# Designing a minibinder for the sulfur carrier protein ThiS

The target is ThiS from Belliella: MDFTVNSEAVHISETCTITQLLQDHLNQSPKGIAIAINQTVIPKNEWDNTAISAGDNIILIKATQGG

The starting binder is an 83-residue miniprotein: SMAEILAEIAREMAEAAAPLLSKKEQKLLKQMGEIAVRAIKLARGNEEEVKEHFRKFIMALYNLLREEGAEEQAEEIERRVRQ

Backbone model:
């Protein structure tokens, strides 16, 4: 399935939760970040149970973004 | 409108929570709040969607405060929203 992360195209052939995206595909610690999908902020306690859908626009916000 | 009211409440809660967070987390909260306020305003006319965006932001704020050890303040914020 195809979606975007910070406006960059990403392709994953399997179903994926936010947690799996961060750990398995982006290699991103969940600490110090926030996630929004399609302009909806997704609280961290919902990441394990939030599936990414084809065409989603994901915003990953890091506390040290830019550096 | 409900969207404008909840957007303002979201801003006020983010401002009240910011001093309880590190500088890095304050930046994160500001960006989360901007996303949430925009989503609330874009959902104008759909009260259930407005409420859902507001609720998700408040839960994200609660989780952030809890991670920083400000659990009493996080619970107070959650209580205010429920009322």
């Amino acid at each position: 399935m195809d979606f975007t992360v910070n406006s960059e195209a990403v392709h994953i052939s399997e179903t994926c939760t936010i947690t799996q995206l961060l750990q398995d595909h982006l290699n991103q610690s969940p600490k110090g970040i926030a996630i929004a999908i399609n302009q909806t902020v997704i609280p961290k306690n919902e990441w394990d149970n939030t599936a990414i859908s084809a065409g989603d626009n994901i915003i990953l916000i890091k506390a040290t973004q830019g550096g | 409108s409900m969207a404008e009211i909840l957007a303002e409440i979201a801003r006020e809660m983010a401002e009240a929570a910011a001093p309880l967070l590190s500088k890095k987390e304050q930046k994160l909260l500001k960006q989360m709040g901007e996303i949430a306020v925009r989503a609330i305003k874009l959902a104008r006319g759909n009260e259930e969607e407005v409420k859902e965006h507001f609720r998700k932001f408040i839960m994200a704020l609660y989780n952030l405060l809890r991670e920083e050890g400000a659990e009493e303040q996080a619970e107070e914020i959650e209580r205010r929203v429920r009322q």

Every structure and effect on binding described here is a prediction model's best guess, and none has been measured.

## The binder's helices and the target's strands

What happens when Lys24Tyr and Gln31Phe put aromatic rings on the binder's second helix? The pair is predicted to impair binding. In the starting design, Lys24 rests against target Ala63 and Gln31 against target Ile61. A ring might seem a good partner for such nonpolar residues, but the model cannot place this variant reliably, so the cause is unclear.

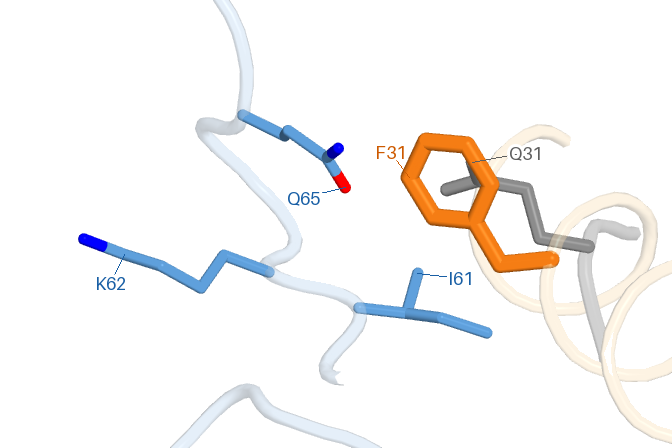
Gln31Phe, laid onto the earlier pose near target Ile61, Lys62 and Gln65, with the old side chain gray, the new one orange and target residues blue. In every panel, a dashed line is a polar contact in that particular model; the description keeps to bonds found in a majority of the models.

How does Lys24Trp fare alongside Lys56Val, on the third helix? The calculation disfavors them. Binder Lys56 lies against target Thr40 and Pro43 and forms a salt bridge with Glu46, which a short, uncharged valine cannot do. That loss may matter, although another ring replaces Lys24 and no dependable pose emerges. The starting design remains the best design so far.

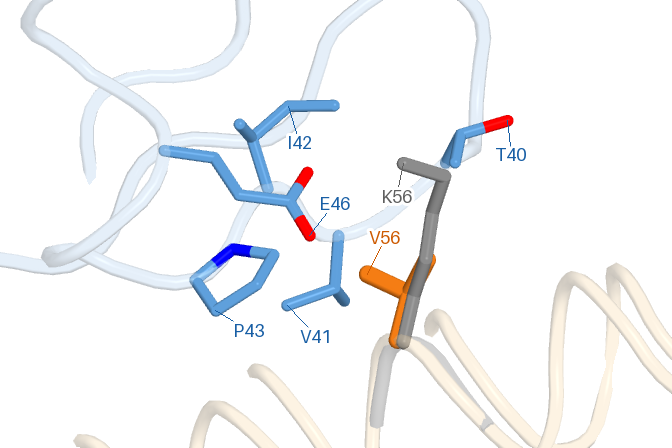
Lys56Val, laid onto the earlier pose near target Thr40, Pro43 and Glu46.

Do Leu28Val, Gln31His and Ala39Val suit the second helix? By the model, this variant is less likely to bind. Binder Leu28 covers target Ile33, Ala34 and Ile61, with Gln31 also on Ile61, while Ala39 only grazes target Gln39. Valine may be too short at position 28, but the uncertain placement leaves that a guess.

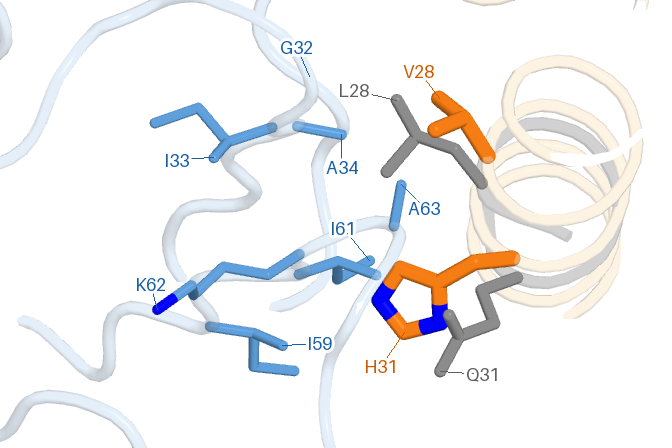
Leu28Val and Gln31His, laid onto the earlier pose near target Ile33, Ala34 and Ile61.

What about Lys24Glu with Leu28Ile, in the same helix? This step is predicted to improve binding, and both substitutions enter the best design so far. Binder Glu24 still meets target Ala63, while Ile28 keeps Ile61 and trades Ile33 and Ala34 for Gly32 and Lys62. Binder Met32 moves from target Ala34 to Val41. A negative charge may suit the neighborhood of target Lys62, though no salt bridge appears there and neither substitution can be credited alone.

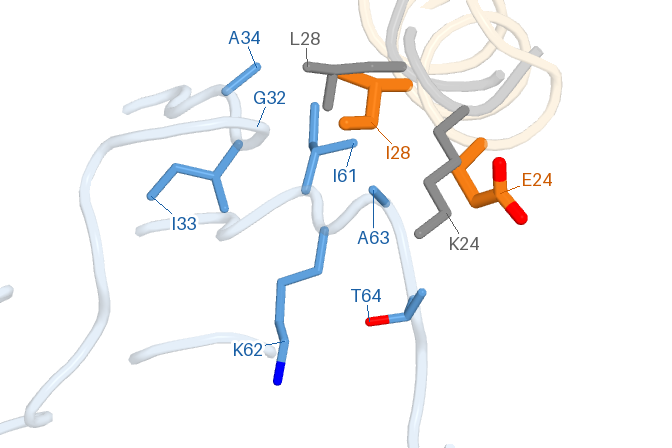
Leu28Ile and Lys24Glu beside target Gly32, Ile61, Lys62 and Ala63.

## The middle of the interface and the loop after helix 3

How do Ile35Thr in helix 2 and His53Asp and Ala60Leu in helix 3 affect the complex? The modelled interaction gets much weaker. Binder Ile35 sits against target Ala36, Gln39 and Val41, His53 against Thr40, and Ala60 against Pro43. Threonine offers less nonpolar surface, aspartate adds charge and leucine needs more room. Any of these could explain why the model finds no convincing arrangement.

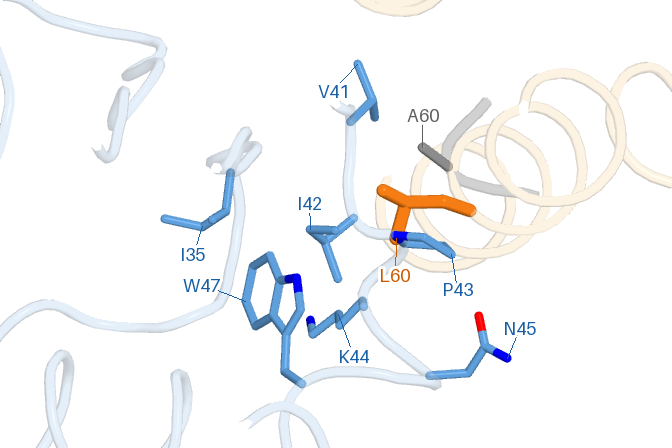
Ala60Leu, laid onto the earlier pose near target Val41, Pro43 and Lys44.

What if Ile28Leu restores the original residue, together with Leu42Lys in helix 2 and Arg66Tyr in the loop after helix 3? The calculation strongly favors this combination, which becomes the best design so far. The binder shifts, and Leu28 now meets target Asn6, Ile59 and Ile61. Where Arg66 had no lasting contact, Tyr66 lies against target Lys31, Gly32 and Gln65. Binder position 42 has no stable partner before or after.

The shift also brings binder Glu25 against target Ile61 and Ala63, with a hydrogen bond to the backbone of Thr64, while binder Glu24 and Gln31 lose their contacts. The gain plausibly comes from this new seating as a whole.

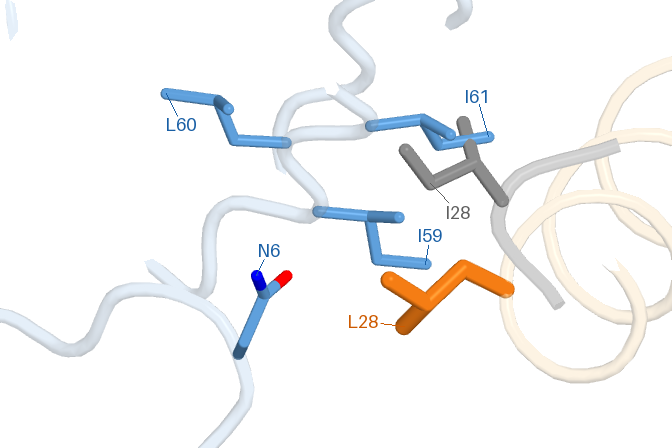
Ile28Leu beside target Asn6, Ile59 and Ile61, with the old binder laid onto the new pose.

Can the two helices take Met32Leu, Met59Tyr and Ala60Ser? These are predicted to be very harmful. In the shifted pose, binder Met32 spreads across target Ala34, Ile35, Ala36, Val41, Ile59 and Ile61, whereas Leu32 retains only Ala36, Val41 and Ile61. Binder Tyr59 adds target Lys44 to methionine's Pro43 and Asn45, and Ser60, like alanine, only brushes the surface. The long, flexible Met32 probably fills this patch better than a branched leucine.

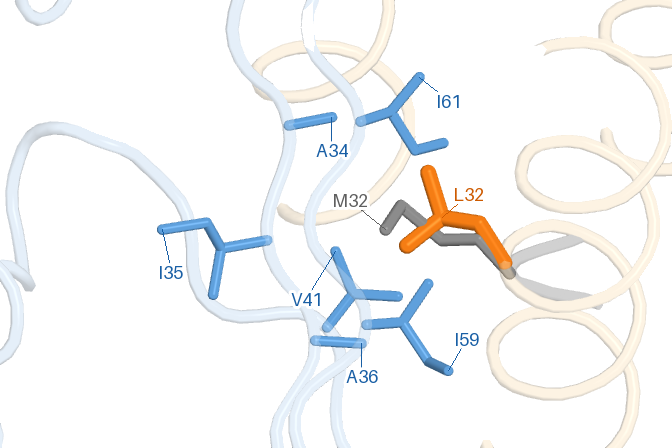
Met32Leu among target Ala34, Ile35, Ala36, Val41, Ile59 and Ile61.

What follows from Glu52Phe and Leu64Ile in helix 3, with Tyr66Gln just beyond it? The variant is far less likely to bind, by the model. Binder Phe52 removes a negative charge near target Glu46 and touches Thr40, which looks useful. However, Ile64 gives up leucine's contacts with target Ile33, Ala34, Ile61 and Ala63, and Gln66 keeps none of tyrosine's. The binder moves, pulling Glu25 off target Thr64. Isoleucine branches nearer the backbone than leucine and may fit poorly here.

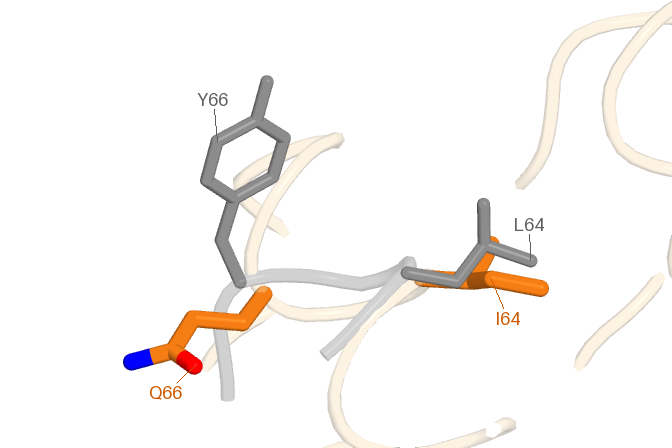
Leu64Ile and Tyr66Gln, with the old binder laid onto the new pose and no target residue near enough to be drawn.

## Around target Ile61 and the Pro30 loop

How does the binder respond to Leu28Ile in helix 2 paired with Asn63Met in helix 3? Binding is predicted to be greatly impaired. Binder Asn63 hydrogen-bonds to the backbone of target Pro30 and Ile33. Methionine's side chain cannot replace these bonds and lies against target Lys44 and Asn45 instead. Ile28 leaves target Asn6 and Ile59, and the Glu25 contacts vanish as the pose changes. Since Ile28 was part of an earlier gain, its value seems to depend on its surroundings.

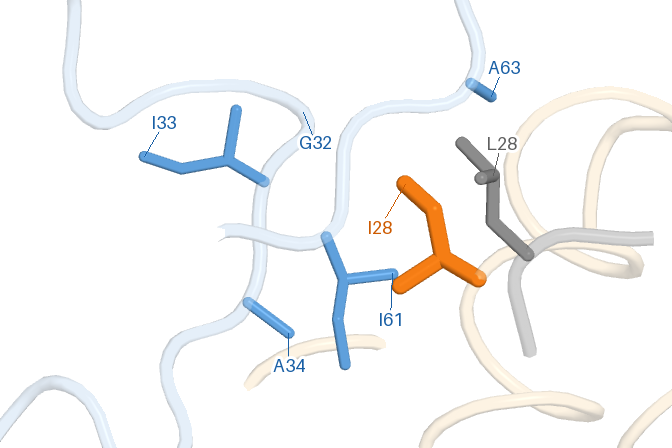
Leu28Ile near target Gly32, Ile61 and Ala63, with the old binder laid onto the new pose.

What do Leu29Phe in helix 2 and Glu52Asp in helix 3 bring? The calculation strongly disfavors them. Binder Leu29 rests on target Ile61, but Phe29 only skims Ala63. The shorter Asp52 is no longer close to the like charge of target Glu46, yet gains no partner. The binder shifts and Leu28 loses target Asn6 and Ile59, suggesting that the ring disturbs the fit around Ile61.

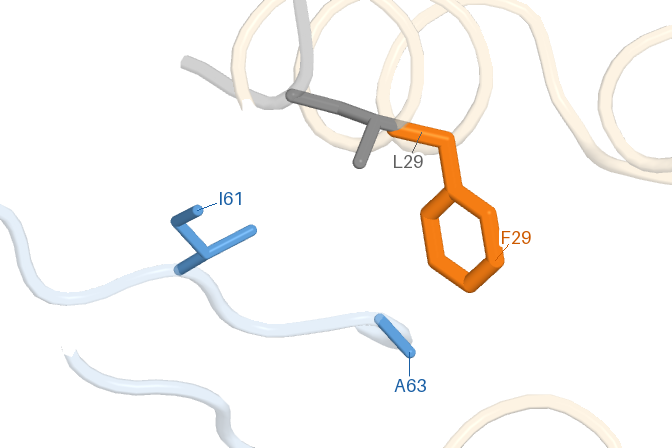
Leu29Phe near target Ile61 and Ala63.

Where do Glu25Leu and Met32Phe in helix 2, plus Asn63Tyr in helix 3, lead? They give a much weaker modelled interaction, with no trustworthy pose. Leucine cannot make the side-chain hydrogen bonds of binder Glu25 to target Thr64, and a rigid ring may not follow the surface that Met32 covers. With Asn63's bonds also at risk, the blame cannot be divided.

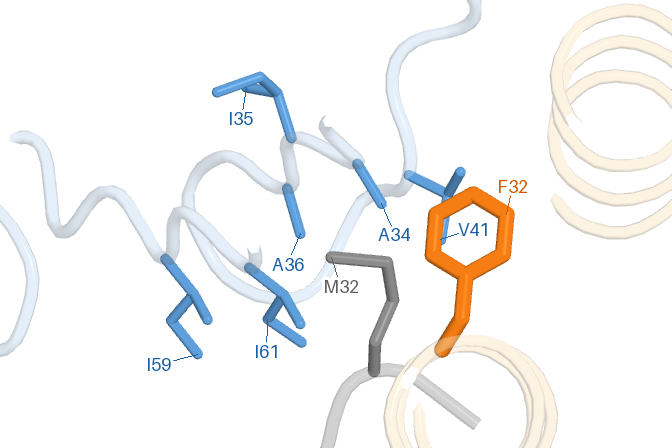
Met32Phe beside target Ala34, Ala36, Val41, Ile59 and Ile61.

And Asn63Trp in helix 3 with Tyr66Asp in the following loop? Together they are predicted to be harmless but no real help, so the best design so far keeps Asn63 and Tyr66. Binder Trp63 retains a hydrogen bond to the backbone of target Pro30 and lies against Pro30, Lys31, Lys44 and Trp47. Asp66 loses tyrosine's contacts. Tryptophan offers both a hydrogen-bond donor and a broad ring, which may offset that loss. Neither original residue appears indispensable.

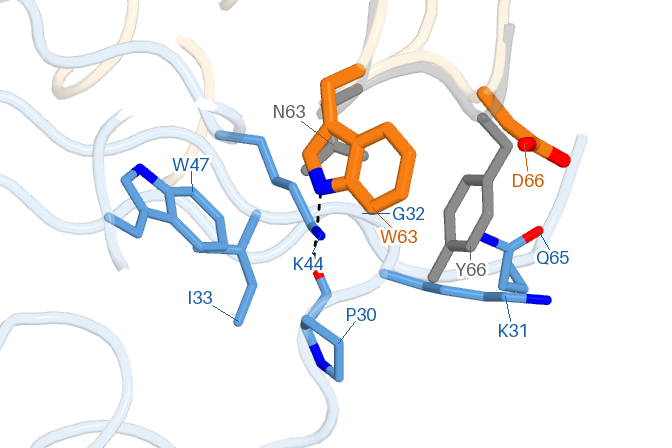
Asn63Trp and Tyr66Asp near target Pro30, Lys31, Lys44, Trp47 and Gln65.

## The nonpolar center and its rim

What is the effect of Met32Arg and Ala36Glu in helix 2, with Leu64His in helix 3? This step is predicted to be severely harmful. Binder Met32 and Leu64 both cover target Ala34 and Ile61, and Ala36 lightly touches Val41. Burying charged or polar groups there would strip away their water with little in return, a likely reason the model cannot settle on a pose.

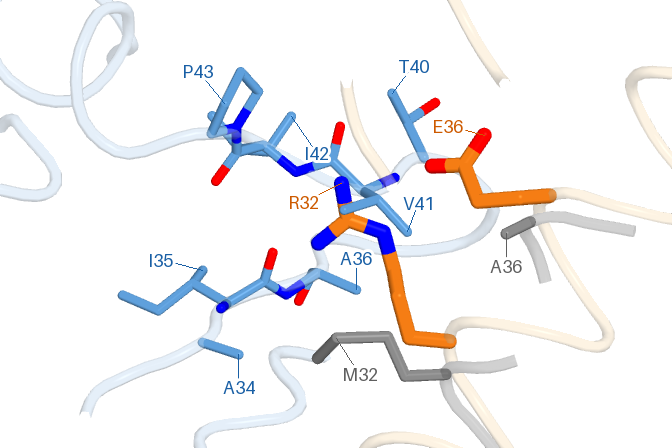
Met32Arg and Ala36Glu, laid onto the earlier pose near target Ala34, Ala36 and Val41.

How do Lys56Arg, Phe57Tyr and Leu64Ser play out on helix 3? The model makes binding much less likely. Arginine could in principle preserve binder Lys56's salt bridge to target Glu46, and Phe57 has only a glancing contact with target Val41. Serine, however, removes most of Leu64's nonpolar bulk. That makes it the natural suspect, though no reliable structure confirms this.

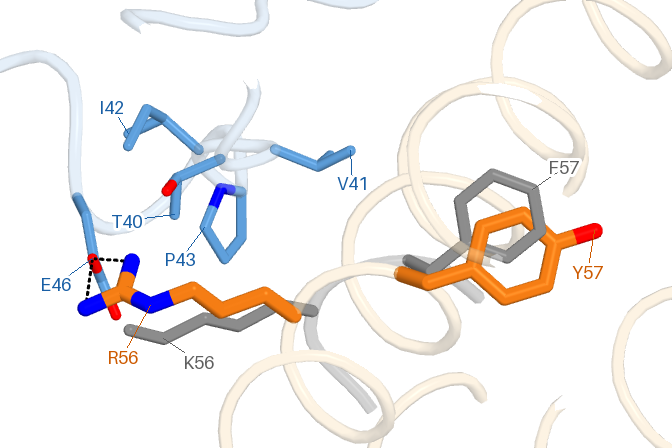
Lys56Arg and Phe57Tyr near target Val41, Pro43 and Glu46.

What comes of Leu21Glu, in the loop before helix 2, with Leu28Val and Leu29Val? The calculation heavily disfavors the set. Binder Glu21 loses leucine's faint contact with target Ala63, and Val29 no longer reaches Ile61. Val28 keeps target Ile61 but exchanges Asn6 and Ile59 for Lys62 and Ala63. The binder slides and Glu25 again loses its hold, perhaps because the shorter side chains cannot support the previous seating.

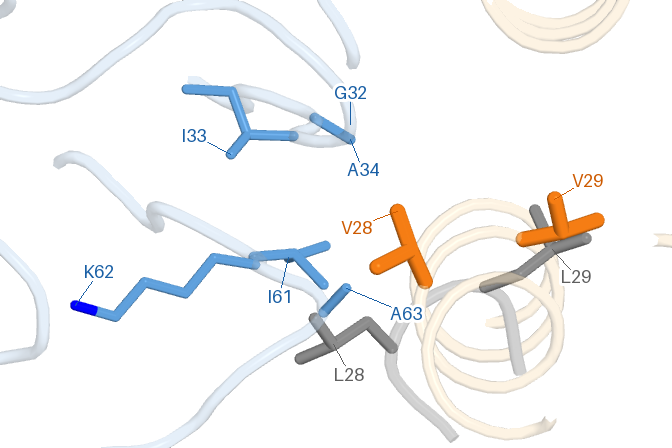
Leu28Val and Leu29Val near target Ile61, Lys62 and Ala63, with the old binder laid onto the new pose.

How does Ile35Thr in helix 2 combine with Asn63Phe in helix 3? The modelled interaction weakens sharply, and the binder's placement becomes uncertain. Threonine shrinks the side chain that binder Ile35 sets against target Gln39 and Thr40. Phenylalanine, unlike asparagine or tryptophan, has no side-chain donor for the backbone of target Pro30. Either change could be responsible.

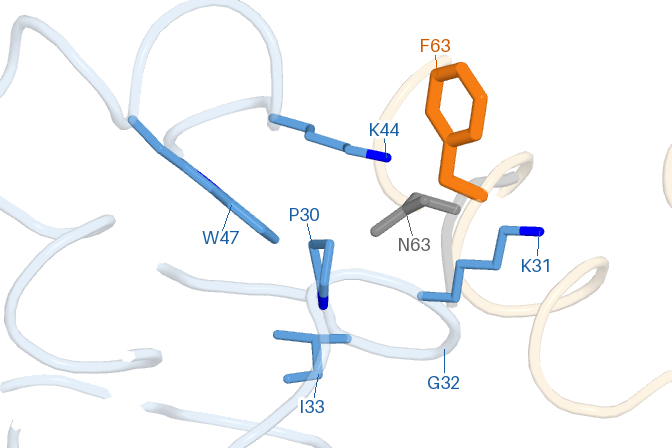
Asn63Phe, laid onto the earlier pose near target Pro30, Ile33, Lys44 and Trp47.

## The interface as a whole

The best design overall carries Lys24Glu, Leu42Lys and Arg66Tyr, with leucine restored at position 28. It is predicted to bind far better than the starting design, and the model is confident of its interface.

Its sequence is: SMAEILAEIAREMAEAAAPLLSKEEQKLLKQMGEIAVRAIKKARGNEEEVKEHFRKFIMALYNLLYEEGAEEQAEEIERRVRQ

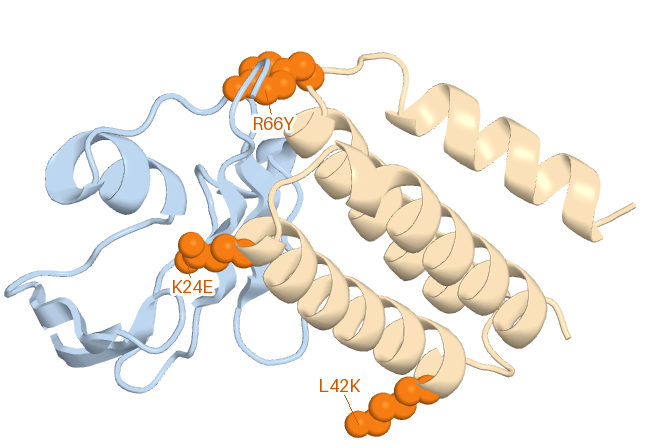
The final complex, with the target pale blue, the binder pale orange and side chains that differ from the start as orange spheres.

Because substitutions were always tested in groups, the preference at any one position is an inference. The predictions favor a closely fitted nonpolar center: binder Met32 across the target's strands, and leucines at 28, 29 and 64 around target Ile61. Beside these, binder Ile35 covers target Gln39 and Thr40, and Met59 covers Pro43 and Asn45.

At the rim, they favor binder Glu25 hydrogen-bonded to target Thr64, Lys56 paired with target Glu46, and a side chain at 63 that bonds to the target's Pro30 backbone. Asn63 with Tyr66 serves there, and Trp63 with Asp66 does about as well.

The changes to avoid, by these predictions, are polar or charged groups in the center, rings at binder positions 29 and 32, and shortened nonpolar side chains. Even exchanging leucine for isoleucine deserves caution, since it can accompany a shift of the whole binder.